Editing a minibinder against cytidine deaminase

The target is cytidine deaminase from an unclassified Amycolatopsis, possibly a single domain of the protein.

Target sequence: MAGRLSRYSRERVGDAVSYRDPGELEADDLLLLRRARDVGRNAFNPVSGFLVGAAVRDRLGRTFAGTFLESSALPLSVCAEPAALLAAFSAGSRDLVTIAVAGGDPTDSGSDIPITPCGGCRQRIYDTTGGAAVNIRVLCSNLALDRVLDVHILDLLPYAFDSSVLPAAAWKA

Starting binder sequence: GSPNEDFIRKVLEKIKEAKEKGDEKKVEMYWALLRIALKWDYKGGIFEFDPETDEVYPYFEDEKLKEEFIQALKDDPAIRNN

All structures and binding outcomes here are computed predictions, not measurements.

The first trial is Y42Q, in the binder's second helix. Under this edit, the interface is predicted to become stronger. Y42 lies against target R37 and R41, with a backbone hydrogen bond to R41, while glutamine keeps only the contact with R37. Elsewhere, binder I15 settles against target G23, and target P22 trades binder L34 for binder R35. A slimmer polar side chain may let the helices seat better, though the contacts offer no clear cause. Y42Q is carried into the running best.

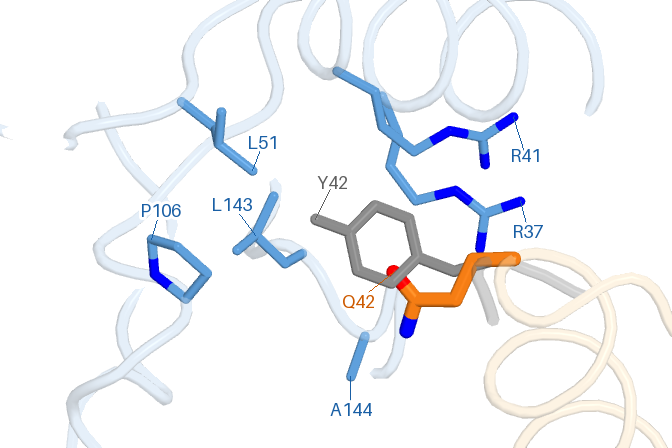
Y42Q near target R37 and R41, with the old side chain in gray, the new one in orange and target residues in blue. Only one of the repeated predictions is pictured each time, with dashes for its possible hydrogen bonds; only those that persist from model to model count as bonds in the text.

Next is E5V, in the first helix. With this edit, the modelled binder grips the target far worse. E5 rests against target L31, whereas the valine variant finds no reliable placement on the target. Valine might seem a natural partner for leucine, but it is short and favors helices less than glutamate, so it may unsettle the start of this one. E5 stays.

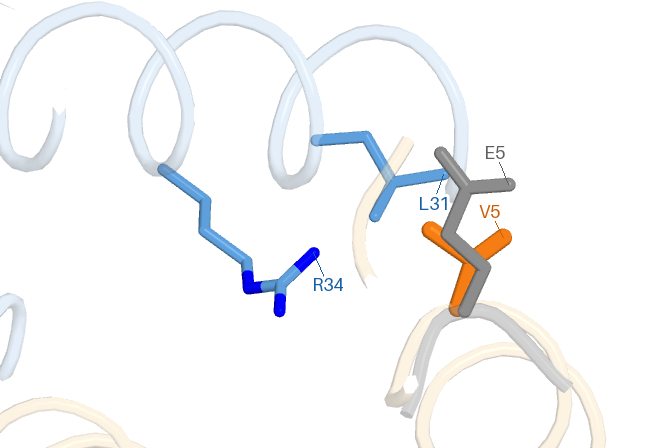
E5V overlaid on the earlier design's pose, with target L31 and R34.

The next trial makes S2R, in the binder's N-terminal loop. Carrying it, the computed complex appears about as stable as the running best. Serine only grazes target R34. Arginine lies along target R35, which also brings like charges together. The added contact and the repulsion may cancel, and S2 is kept.

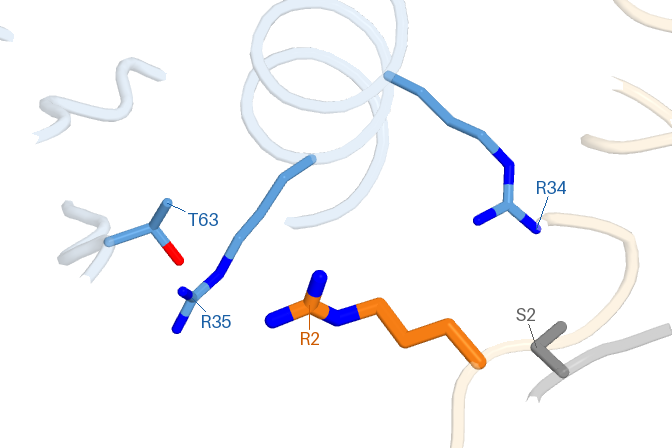
S2R with target R34, R35 and T63.

K39D reverses a charge in the second helix. Predicted affinity for the target worsens. Lysine and aspartate each just brush target A144, so direct contacts do not explain the loss. Aspartate is a poor helix former, and its negative charge may be unwelcome near the target loop that carries D146. The edit is dropped.

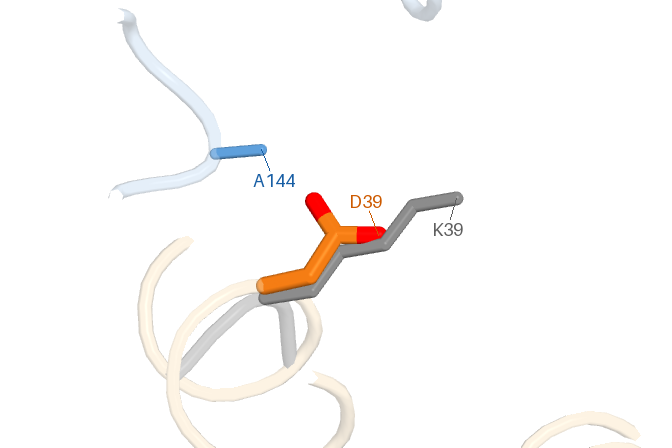
K39D beside target A144.

L34A follows, also in the second helix. In silico, it should lower affinity sharply. L34 sits against target L30, and alanine makes no lasting contact. Binder W31 shifts from target D21 and E24 to P22, and binder R35 loses its salt bridge to target D21. Binder K19 gains a salt bridge to target E24, which does not make up the difference. A methyl group seems too small to fill this hydrophobic space and hold its neighbors in position. L34 stays.

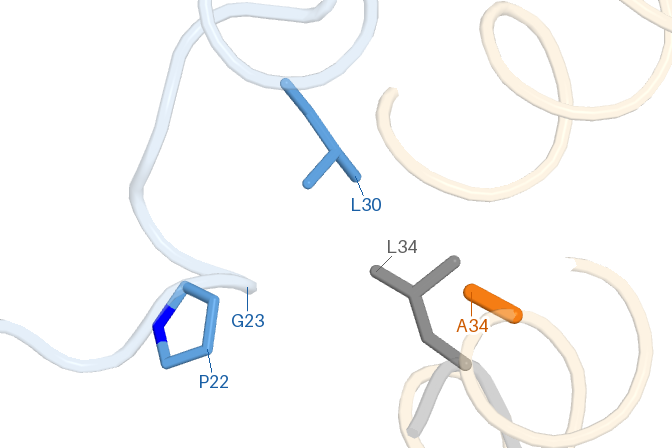
L34A with target P22, G23 and L30.

The next edit is I15V, in the first helix. With it in place, predicted binding stays level. Isoleucine rests on target G23, and valine, one carbon smaller, only skims it. The position appears to tolerate a small trim that keeps it nonpolar. The running best retains I15.

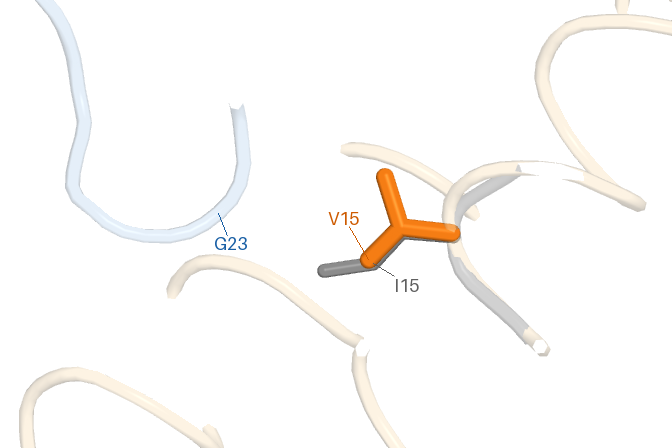
I15V beside target G23.

W31R comes next, in the second helix. Under this edit, the interface is expected to become stronger. Tryptophan covers target D21, G23 and E24. Arginine gives up G23 but stays against D21 and E24 and forms salt bridges with them, while binder L34 regains target P22. A positive charge suits this acidic patch, but the gain may owe as much to removing a bulky ring from carboxylates that prefer water. W31R joins Y42Q in the running best.

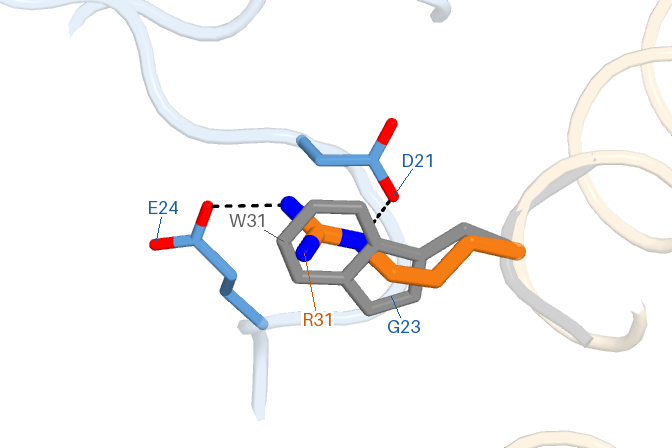
W31R with target D21, G23 and E24.

The next trial is L12K, in the first helix. With this edit, the binder is predicted to grip the target far worse. Leucine nestles against target G23, A27 and L30. Lysine hydrogen bonds to the target backbone at G23 and L25 and lies against G23, E26 and A27, but leaves L30. Binder I8, I15 and L34 also lose their respective contacts with target L30, G23 and P22. A charged group here seems to loosen the whole hydrophobic cluster, at a cost the hydrogen bonds do not repay. L12 stays.

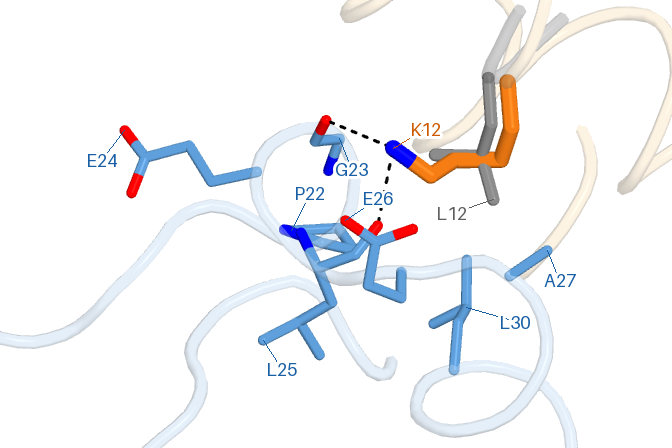
L12K with target G23, L25, E26, A27 and L30.

L34V returns to the second helix. Carrying it, the modelled complex appears about as stable as the running best. Leucine presses on target P22 and L30, which valine touches only lightly. Binder I8 and L38 pick up target R34, while I8 leaves target L30 and binder R31 loses its salt bridge to target D21. Unlike alanine, valine apparently keeps enough hydrophobic bulk to support the interface. L34 is kept.

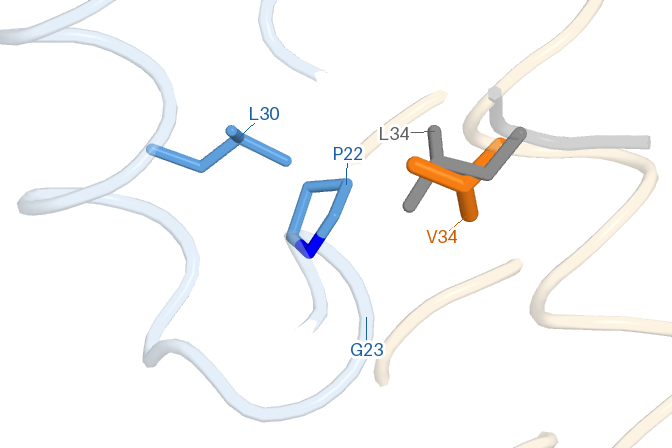
L34V with target P22, G23 and L30.

K39R is next, in the same helix. Computed affinity for the target is maintained. Lysine's faint contact with target A144 disappears, and binder R31 no longer lies against target E24. Together with K39D, this suggests that charge or helix preference matters more at this position than direct contact. K39 stays.

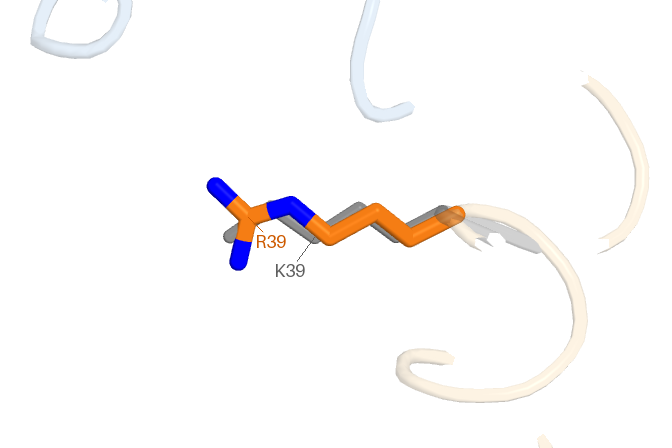
K39R, with no target residue close enough to be drawn.

The next edit is R31P. In silico, it should not appreciably alter affinity. Arginine's salt bridges to target D21 and E24 vanish, leaving proline just within reach of D21. The contacts do not explain this tolerance, and proline usually strains a helix. The result suggests that these salt bridges are dispensable, and that W31R may have helped mainly by removing tryptophan. R31 remains in the running best.

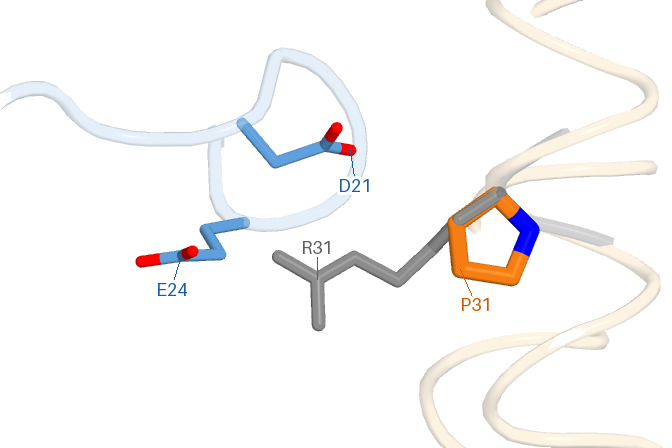
R31P with target D21 and E24.

L38H follows, in the second helix. With it in place, predicted binding falls steeply. Leucine fits among target P22, L30 and L145 and has a backbone hydrogen bond to target R37. The histidine variant yields no dependable bound arrangement. A flat, polar ring probably matches this nonpolar hollow poorly in both shape and chemistry. The edit is dropped.

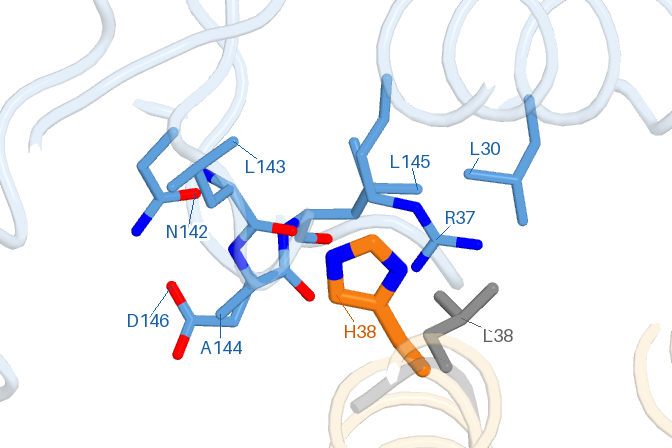
L38H overlaid on the earlier design's pose, with target L30, R37 and L145.

L38V changes the same position. Under this edit, the computed interface becomes weaker. Valine keeps target L145 and the backbone hydrogen bond to target R37, but no longer reaches P22 or L30. Binder L12 loses target L30 and binder R31 eases off target E24, while binder I8 gains target R34. The loss is milder than with histidine, suggesting that the site needs nonpolar character first and leucine's reach as well. L38 stays.

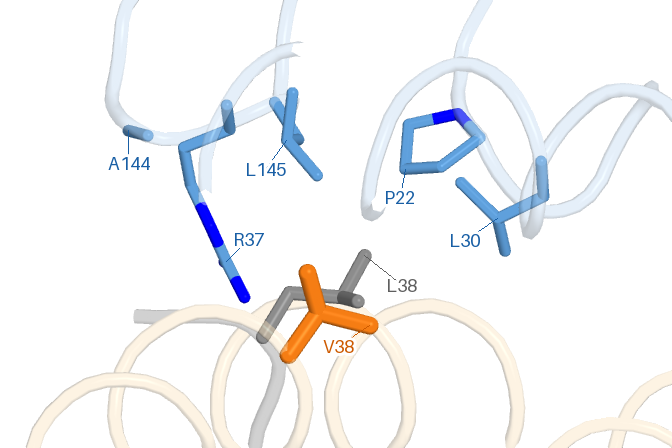
L38V with target P22, L30, R37 and L145.

The next trial is W40Y, in the second helix. With this edit, the binder is expected to grip the target about the same. Neither aromatic side chain makes a persistent contact with the target, which probably explains the indifference. W40 is kept.

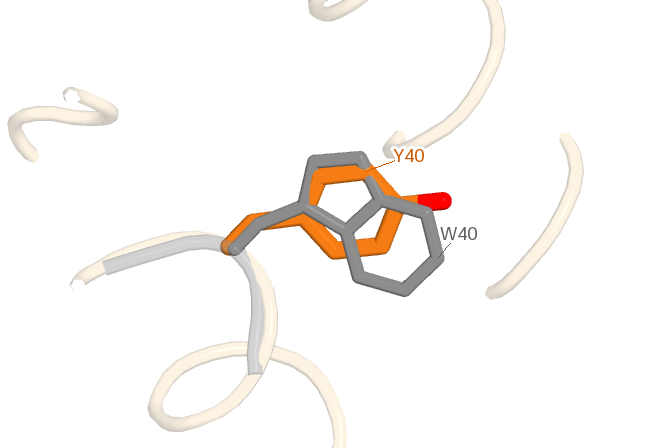
W40Y, with no target residue near enough to be shown.

R9K is next, in the first helix. Carrying it, the predicted complex appears about as stable as the running best. Arginine lies against target A27 and forms a salt bridge with target D28. Lysine only brushes A27 and L31. That salt bridge seems to contribute little, at least while the positive charge is preserved. R9 stays.

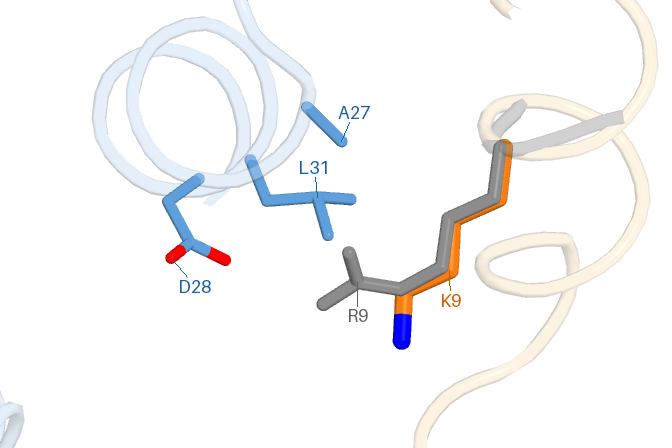
R9K with target A27, D28 and L31.

E48A lies in the binder's first strand. Modelled affinity for the target is maintained. Glutamate and alanine both lack any regular contact with the target, so this charge appears to play little part at the interface. The edit is not carried forward.

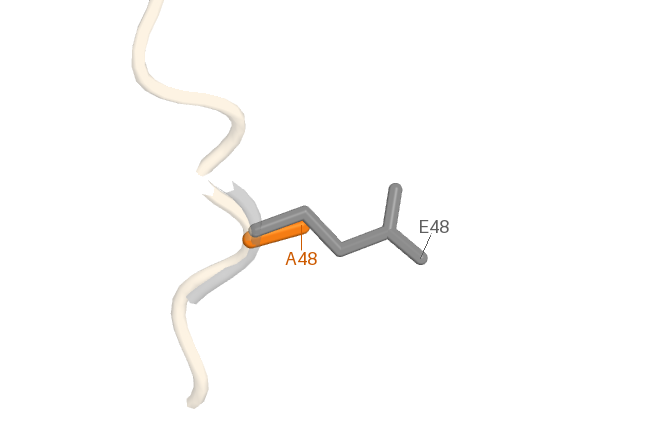
E48A, with no target residue within drawing range.

The next edit is D41P, in the second helix. In silico, it should lower affinity greatly. Aspartate forms salt bridges with target R34 and R37, despite the like charge of target D38 nearby. Proline holds no contact with the target. Binder I8 moves from target L30 to R34, binder R31 eases off target E24, and binder R35 loses its salt bridge to target D21. Lost charge pairing and a distorted helix are both plausible causes, and this edit cannot separate them. D41 stays.

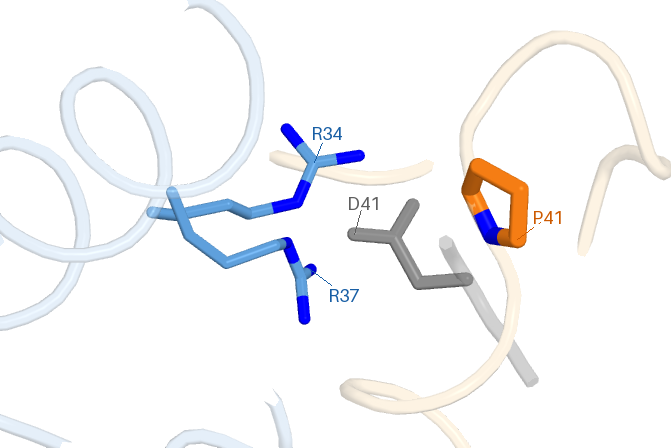
D41P with target R34 and R37.

I15R revisits the first helix. With it in place, computed binding falls sharply. Like isoleucine, arginine lies against target G23, and it adds a salt bridge to target D21. However, binder I8 loses target L30, binder L34 loses target P22, and binder R31 eases off target E24. Since valine is tolerated, the likely problem is a long, charged side chain disturbing the packing around it. I15 stays.

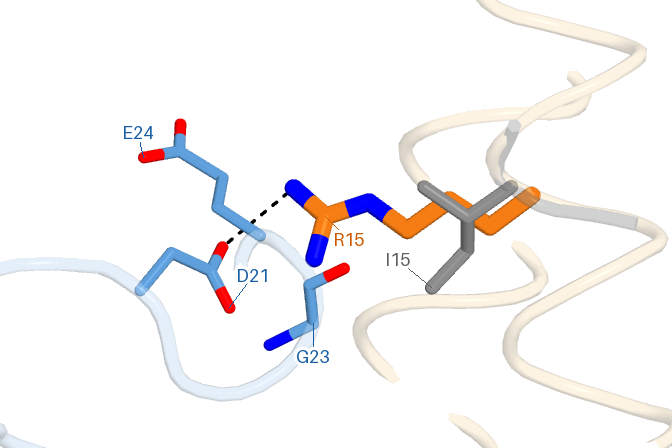
I15R with target D21, G23 and E24.

The overall best design carries Y42Q and W31R. It is predicted to bind far better than the starting design, and its interface is modelled with confidence.

Final binder sequence: GSPNEDFIRKVLEKIKEAKEKGDEKKVEMYRALLRIALKWDQKGGIFEFDPETDEVYPYFEDEKLKEEFIQALKDDPAIRNN

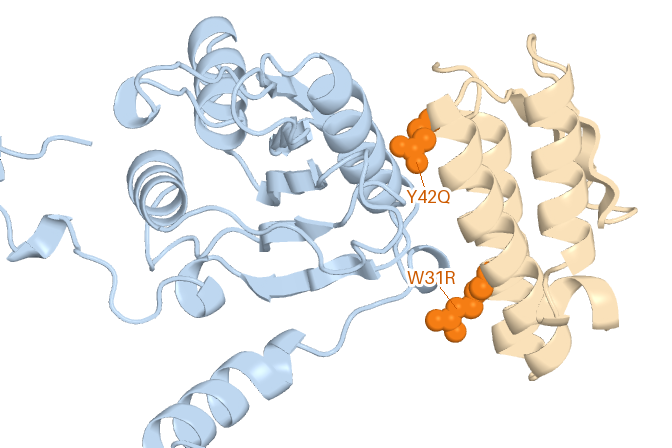
The final complex, with the target in pale blue, the binder in pale orange and the side chains that differ from the start as orange spheres.

For this target, the predictions favor a hydrophobic cluster over target P22, G23, A27, L30, L31 and L145. Binder L12 and L38 are central to it, and leucine fares best of the residues tried at each. Binder positions 15 and 34 suit their isoleucine and leucine but accept valine. Binder I8 also covers this surface, though no trial edits it.

Around the cluster, the predictions favor polar side chains on the binder: D41 facing target R34 and R37, glutamine over tyrosine at 42, E5 against target L31, and lysine or arginine at 39. Arginine is preferred to tryptophan at binder position 31, beside target D21 and E24, although its salt bridges appear optional. Binder positions 2, 9, 40 and 48 are indifferent to the edits tried.

The binder changes that the predictions disfavor are long positive side chains at 12 or 15, alanine at 34, histidine or valine at 38, valine at 5, aspartate at 39 and proline at 41. In these models, a new salt bridge or hydrogen bond does not compensate for disrupting the hydrophobic cluster.